# Mutating a minibinder against a zinc transporter

The target is a zinc transporter, or a portion of one: MIFNKTTIRNHHGHDHEHDQEHCHSHCSGGSVAENKDEKTLNILLVHWVNHNESHEEGFREWVDKARDMGKEETANNIEEAIKYLRKANEMLLEAKKNM

Starting binder: SAAMDLLDRIAREPISGSLPSVREAIRLVERIERRAGPENRRKLRSLRRRLQSLERMLERNGPSPEYQDMLVMLVVGVVNTEVAVAAEQ

In silico complex, binder last:
């Protein structure tokens, strides 16, 4: 698995010099960059859930292989990691729901 | 936008579609490159080279979740740069 090192959190933060006194509530996500980021995040949340499921499948395969090798503690640790991955997916789905 | 539509499709499709999708991404980048100013053209060229490398890996090794993740993140870069090029217009 290649871990994605380039998770970009650098929104350009660069406002179009919005008139500050008008942005009392949402400031409208009205810039093209902000709307792009919202749509992008919505898509990435789906993708991340799906990608995590593929990791779960790989982890499960190696739980079985570890048990076959007699490495029970290793297998138990990987199985526990699967539980946390499932919880992470629950939170990513909740994040998507709150978009 | 064309890049956003492609991103959405890639994120929803089976990984078996990764090779045609990376080829579509390369064609899209080439189209955007023709409109881009120098700074964004340089970024697009870098993205295209990475997509072409991924294309070669897909041809050699077949699809995988790891290659799909790479494709998704490269297309996010294309989305960002497409927006920047549009702002030049």
């Amino acid at each position: 698995m290649i871990f994605n090192k380039t998770t970009i959190r650098n929104h350009h933060g660069h406002d179009h010099e919005h008139d500050q006194e008008h942005c009392h509530s949402h400031c409208s996500g009205g810039s093209v960059a902000e709307n792009k980021d919202e749509k992008t995040l919505n898509i990435l949340l789906v993708h991340w859930v799906n990608h995590n499921e593929s990791h779960e499948e790989g982890f499960r395969e190696w739980v079985d292989k570890a048990r076959d090798m007699g490495k029970e503690e290793t297998a138990n640790n990987i199985e526990e990691a699967i539980k946390y991955l499932r919880k992470a997916n629950e939170m990513l789905l909740e994040a998507k729901k709150n978009m | 936008s064309a890049a956003m539509d492609l991103l959405d499709r890639i994120a929803r499709e089976p990984i078996s579609g990764s090779l045609p999708s990376v080829r579509e991404a390369i064609r899209l980048v080439e189209r955007i490159e023709r409109r881009a100013g120098p700074e964004n053209r340089r970024k697009l060229r870098s993205l295209r080279r990475r997509l072409q490398s991924l294309e070669r890996m897909l041809e050699r090794n077949g699809p995988s979740p790891e290659y799909q993740d790479m494709l998704v993140m490269l297309v996010v870069g294309v989305v960002n740069t497409e927006v920047a090029v549009a702002a030049e217009q």

All structures and binding effects described here are computed predictions, not measurements.

Step 1. The starting binder is the first parent, the design a variant is compared with. Its R45, on helix 3, has no steady contact with the target. What does the mutation R45M do? Result: Predicted affinity is about the same, and the parent stays. The pose shifts, but methionine also makes no lasting contact, which may be why losing the charge matters little.

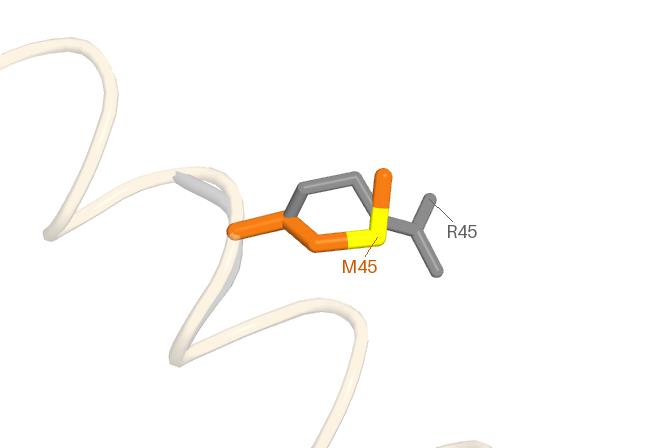
Close-up of R45M, with the old side chain gray and the new one orange; target residues, otherwise blue, are too distant to be drawn. These views use one predicted model apiece and draw its polar contacts as dashes; some don't hold up in repeat predictions, and the text doesn't count them.

Step 2. On binder helix 4, E66 grazes target H51, while M70 has no steady partner. How do E66D and M70Q fare together? Result: Predicted affinity is higher, and this variant becomes the parent. D66 lightly touches target H51 and H55, Q70 stays out of contact, and binder D69 now rests against target H47. The shorter acid may fit better beside the histidines, though neither mutation is tested alone.

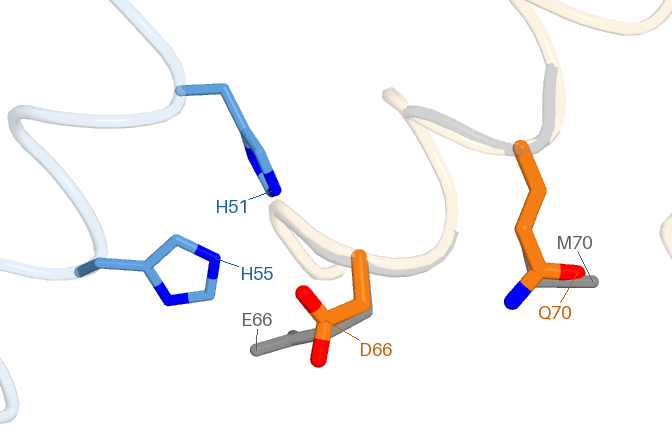
E66D and M70Q, with target H51 and H55.

Step 3. Binder M4, on helix 1, lies against target K36 and K39. On helix 4, V72 meets target H47, V83 meets K36, and A87 has no regular contact. What follows from M4D, V72Q, V83Y and A87N? Result: Predicted affinity is far lower, and the variant is dropped. It cannot be placed reliably on the target. Making hydrophobic M4 and V72 polar is one possible cause.

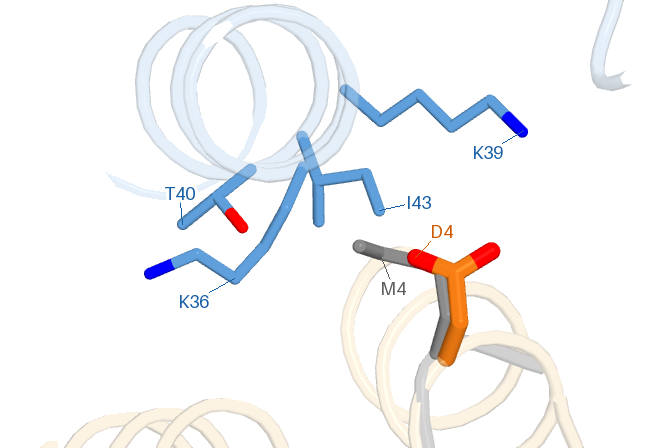
M4D overlaid on the parent's pose, with target K36, K39, T40 and I43.

Step 4. On binder helix 1, D8 leans on target I43, and A11 brushes I43, H47 and N50. What is the effect of D8E with A11D? Result: The pair lowers predicted affinity and is not kept. D11 forms a salt bridge and a backbone hydrogen bond with target R9 and touches I43, while E8 only skims K39 and I43. In the shifted pose, target K36 gains a hydrogen bond from binder S1 but loses its contacts with V79 and N80. The new bonds apparently fail to repay those losses on helix 4.

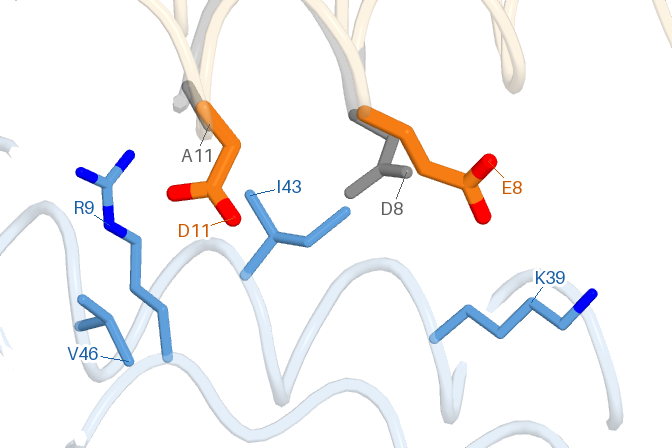
A11D and D8E, with target R9, K39, I43 and V46.

Step 5. Binder D8 and A11 still sit by target I43. What happens with the hydrophobic substitutions D8I and A11M? Result: Predicted affinity is much lower, so the parent stands. No dependable binding arrangement emerges. Position 11 may lack room for methionine, although D8I could also contribute.

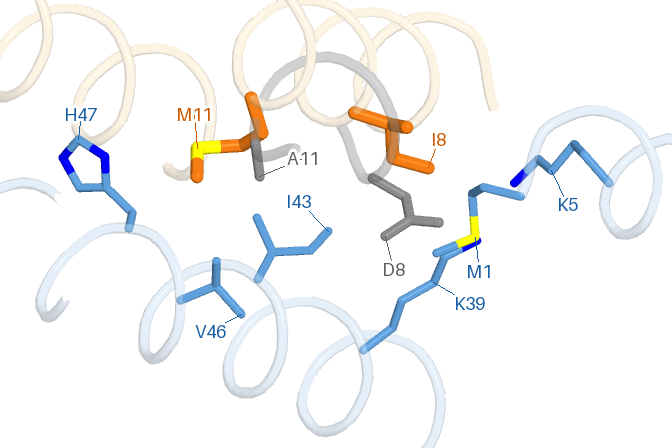
A11M and D8I, with target residues including K39, I43, V46 and H47.

Step 6. Binder D8 contacts target I43. On helix 4, P65 contacts target S54, D66 grazes H51 and H55, and Q70 has no steady partner. How does the combination D8E, P65I, D66E and Q70M compare? Result: It has far lower predicted affinity and is discarded. I65 reaches target H51, S54 and H55, E8 keeps I43, E66 brushes only H55, and M70 remains unengaged. The pose shifts, and binder D69 no longer rests against H47. Reversing step 2 plausibly contributes, as might losing a proline suited to the start of a helix.

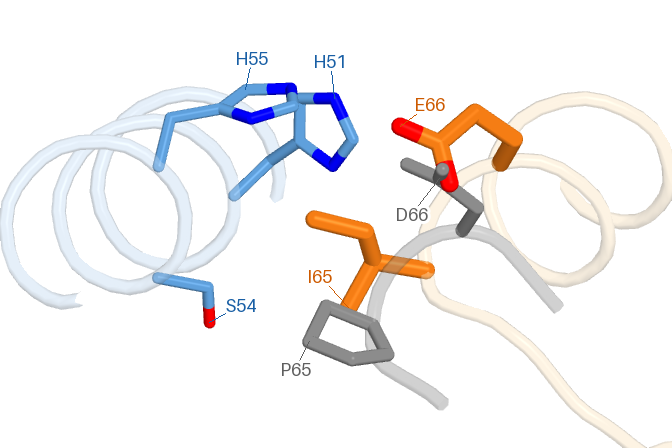
P65I and D66E, with target H51, S54 and H55.

Step 7. Binder M4 lies against target K36 and K39, while A87 makes no lasting contact. What do M4R and A87L do? Result: Predicted affinity is much lower, and neither is retained. The binder's placement becomes uncertain. An arginine beside the target's lysines could be repelled, but its effect is not separated from that of A87L.

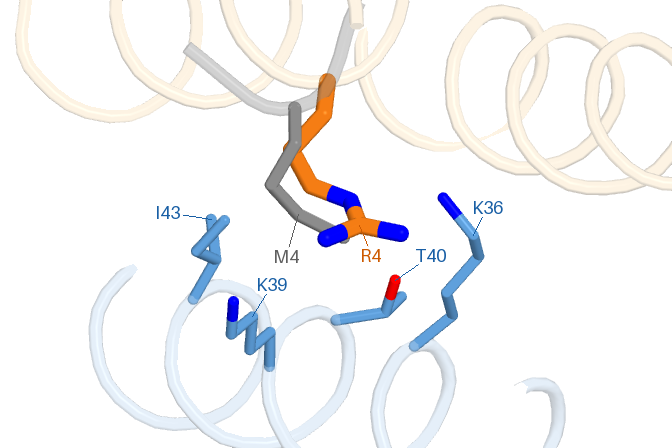
M4R, with target K36, K39, T40 and I43.

Step 8. Binder A11 lightly touches target I43, H47 and N50, and V83 rests on target K36. How do the aromatic mutations A11F and V83Y fare? Result: With far lower predicted affinity, the variant is set aside. It has no trustworthy pose from which to read contacts. At least one of the rings may be too bulky for its site.

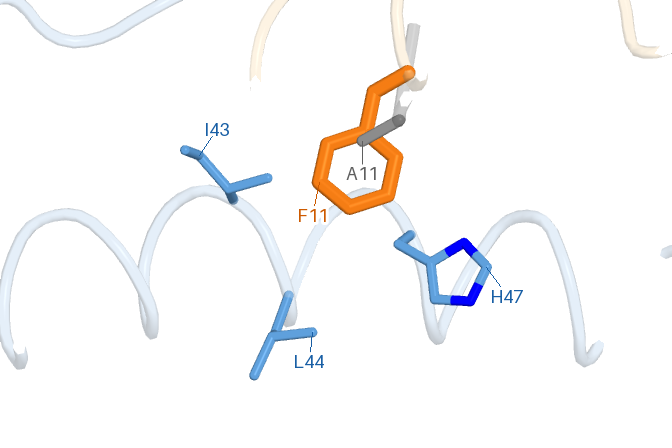
A11F overlaid on the parent's pose, with target I43, L44 and H47.

Step 9. Binder V83, near the end of helix 4, contacts target K36. What does V83Y do alone? Result: Predicted affinity is higher, and Y83 joins the parent. In a shifted pose, tyrosine keeps K36 and also reaches target V32, probably covering more nonpolar surface. This points to A11F, alone or in combination, as the problem in step 8.

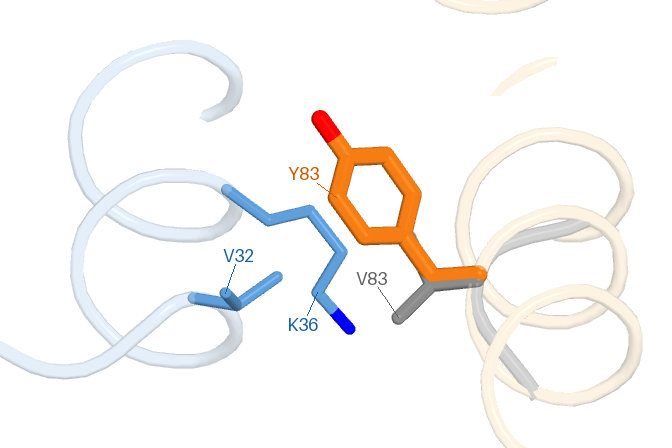
V83Y, with target V32 and K36.

Step 10. In this parent, M4 touches target K36, K39 and I43, while the binder loop residue E13 has no steady contact. What comes of M4Q and E13L? Result: Predicted affinity is far lower, leaving the parent in place. Q4 hydrogen bonds to target T40 and the K36 backbone and still meets K39, and L13 makes no lasting contact. The pose moves, and binder positions 4 and 8 both lose their packing against I43. Polar bonds may be a poor exchange for covering that hydrophobic residue, though E13L could share the blame.

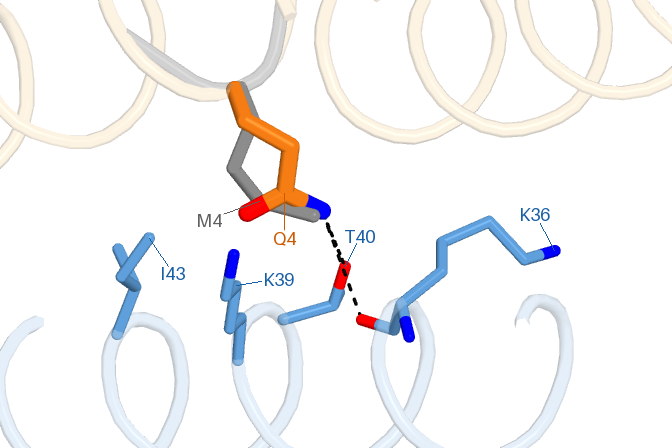
M4Q, with target K36, K39, T40 and I43.

Step 11. Binder V22 on helix 2, and S46 and M57 on helix 3, have no steady target contacts, while Q68 on helix 4 grazes target H47. What is the effect of V22A, S46P, M57K and Q68K? Result: The set gives higher predicted affinity, and all four are carried forward. The pose shifts, yet K68 still only grazes H47 and the others remain out of contact. The contacts do not explain this gain, which comes despite proline's tendency to disrupt helices.

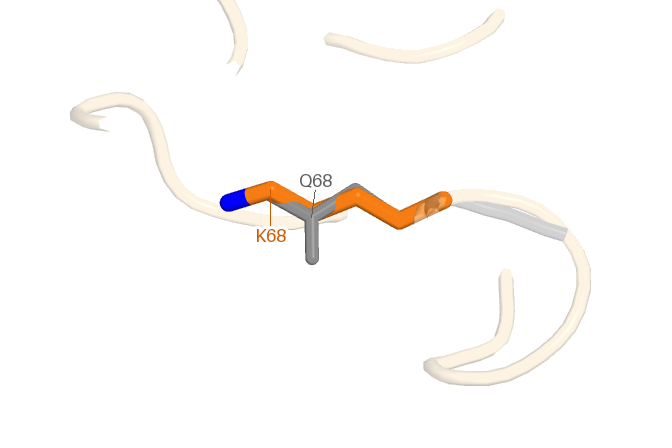
Q68K, with no target residue near enough to be drawn.

Step 12. Binder M4 sits against target K36 and K39, and V72 against target H47. How do M4L and V72L compare? Result: Predicted affinity is lower, and the parent is kept. Both leucines keep the same partners, and in the shifted pose binder D69 gains packing against H47. Since both sites stay hydrophobic, side-chain shape may matter at one or both.

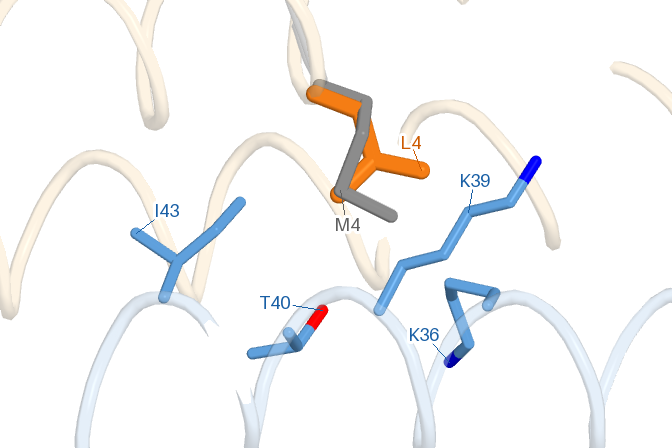
M4L, with target K36, K39, T40 and I43.

Step 13. Binder K68 makes only glancing contact with target H47. What does K68Y do? Result: This single mutation makes predicted affinity far lower and is rejected. Y68 presses against H47, as does binder D69, so the added contacts do not account for the loss. The ring may crowd the site, or the positive charge may have been useful.

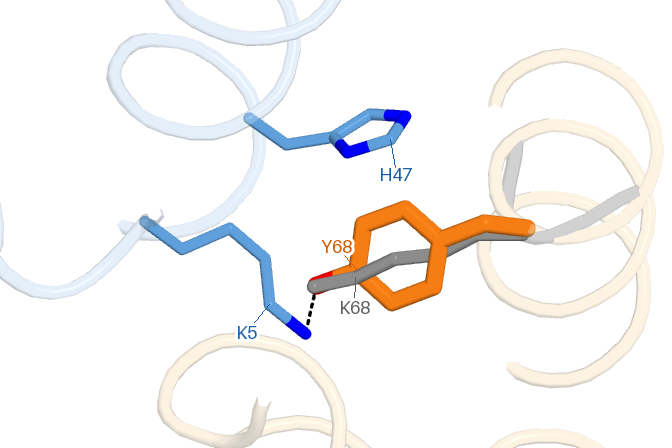
K68Y, with target K5 and H47.

Step 14. Binder S18, V29 and R35 on helix 2, and R49 on helix 3, all lack steady target contacts. What follows from S18T, V29A, R35L and R49S? Result: Predicted affinity is essentially unchanged, and the mutations are not adopted. Although the pose shifts, none of the new residues engages the target, which probably explains the tolerance.

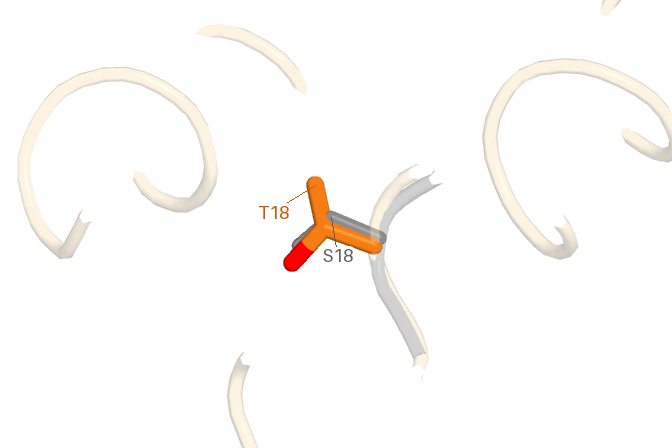
S18T, with no target residue within drawing range.

Step 15. Binder L74 lies on helix 4 without a regular target contact. How does L74I fare? Result: Predicted affinity stays about level, so L74 remains. The pose moves and binder D69 settles against target H47, but I74 stays off the interface. A similar hydrophobic side chain presumably serves equally well here.

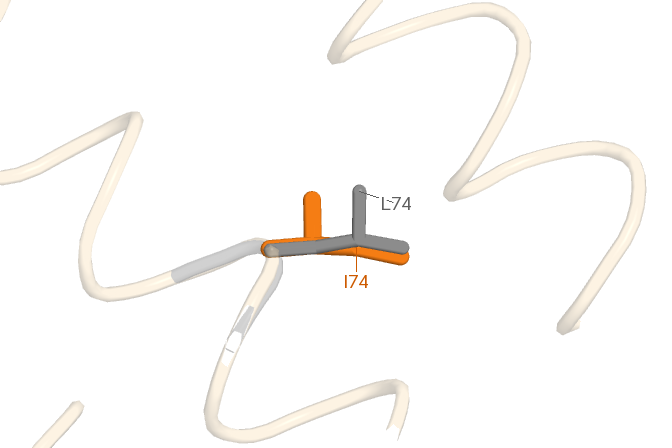
L74I, with no target residue close enough to appear.

Step 16. Binder M4 meets target K36 and K39, D66 brushes H51 and H55, V72 meets H47, and Y83 covers V32 and K36. What happens with M4Y, D66A, V72H and Y83E? Result: Predicted affinity is much lower, and the parent carries on. No reliable pose is found. Altering packing along the whole binding face probably disrupts the fit, but no single mutation can be blamed.

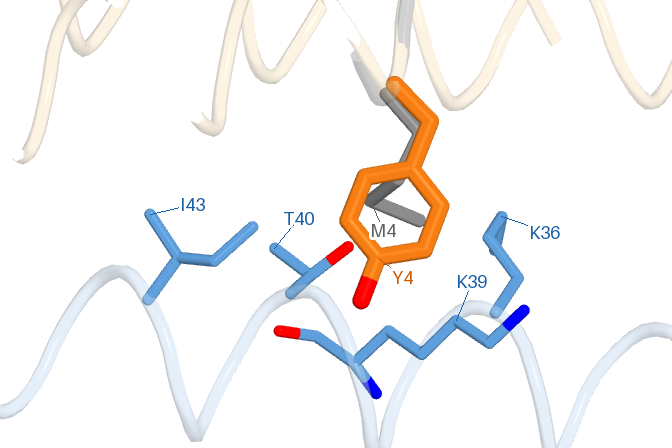
M4Y overlaid on the parent's pose, with target K36, K39, T40 and I43.

Step 17. Binder D69, on helix 4, hydrogen bonds to target H47 and lies against H51. What is the effect of D69L? Result: Far lower predicted affinity rules it out. Leucine keeps the H51 contact but cannot form the hydrogen bond, and the pose shifts, bringing binder K68 against H47. The polar link to H47 therefore seems to supply something that packing does not replace.

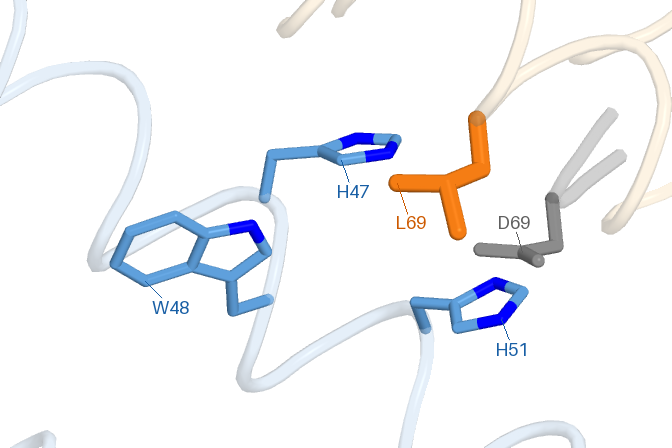
D69L, with target H47, W48 and H51.

Step 18. Binder M4 contacts target K36 and K39, and A11 skims I43, H47 and N50. On helix 4, V76 rests on target T40 and L44, and N80 hydrogen bonds to K36. What do M4E, A11T, V76F and N80Q do? Result: Predicted affinity is far lower, and none is kept. The binder cannot be positioned with confidence. Crowding by phenylalanine and the loss of methionine packing are both plausible, but neither is isolated.

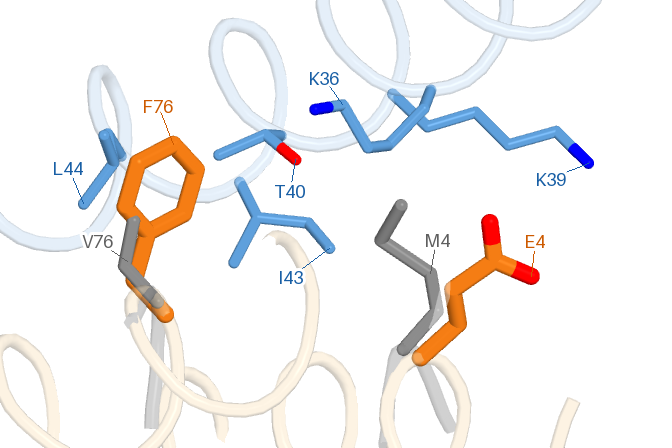
V76F and M4E overlaid on the parent's pose, with target K36, K39, T40, I43 and L44.

Step 19. Binder D66 lightly touches target H51 and H55, and Y83 lies on target V32 and K36. What comes of restoring the starting residues with D66E and Y83V? Result: Predicted affinity is lower, and the parent is retained. In a shifted pose, E66 brushes target N4, H51 and H55, while V83 keeps K36 but loses V32. That loss agrees with step 9, though D66E may contribute too.

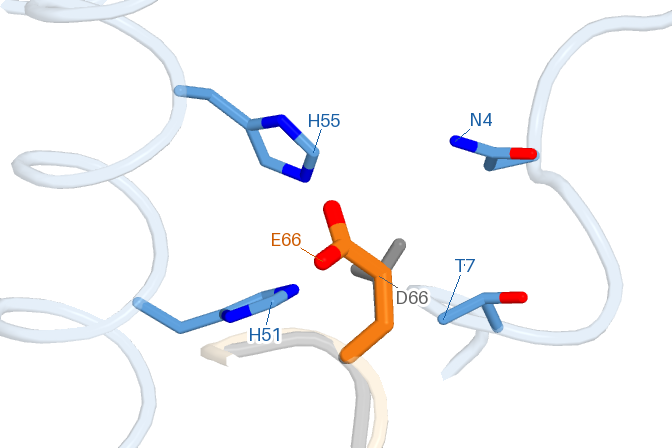
D66E, with target N4, T7, H51 and H55.

The best design overall comes from step 11. It carries V22A, S46P, M57K, E66D, Q68K, M70Q and V83Y, with a confidently modelled interface and far higher predicted affinity than the starting binder.

Final binder: SAAMDLLDRIAREPISGSLPSAREAIRLVERIERRAGPENRRKLRPLRRRLQSLERKLERNGPSPDYKDQLVMLVVGVVNTEYAVAAEQ

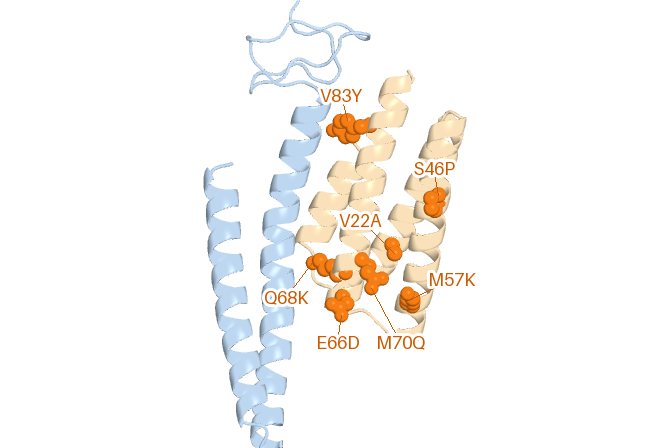
The final complex, with the target pale blue, the binder pale orange and side chains that differ from the start as orange spheres.

The predictions favor a binder that lays helices 1 and 4 along the target's helical surface from V32 to H55. Single mutations give the clearest evidence at two binder positions: aspartate at 69, hydrogen bonding to target H47, is preferred to leucine, and tyrosine at 83, spanning target V32 and K36, is preferred to valine.

Combined mutations suggest keeping a flexible, hydrophobic methionine at binder position 4 against target K36 and K39, a small alanine at 11, a short aspartate at 66, and compact valines at 72, against H47, and 76, against T40 and L44. The modelled interface also holds binder L7 and D8 on target I43, P65 on S54, and V79 and the hydrogen-bonding N80 at K36, though none is tested alone.

The predictions disfavor tyrosine at binder position 68, and every variant that replaces M4 or enlarges A11 has lower predicted affinity, always with other mutations present. Several positions away from the interface tolerate change. Extra contacts alone are a poor guide, since new salt bridges, hydrogen bonds and packing all appear in variants predicted to bind more weakly.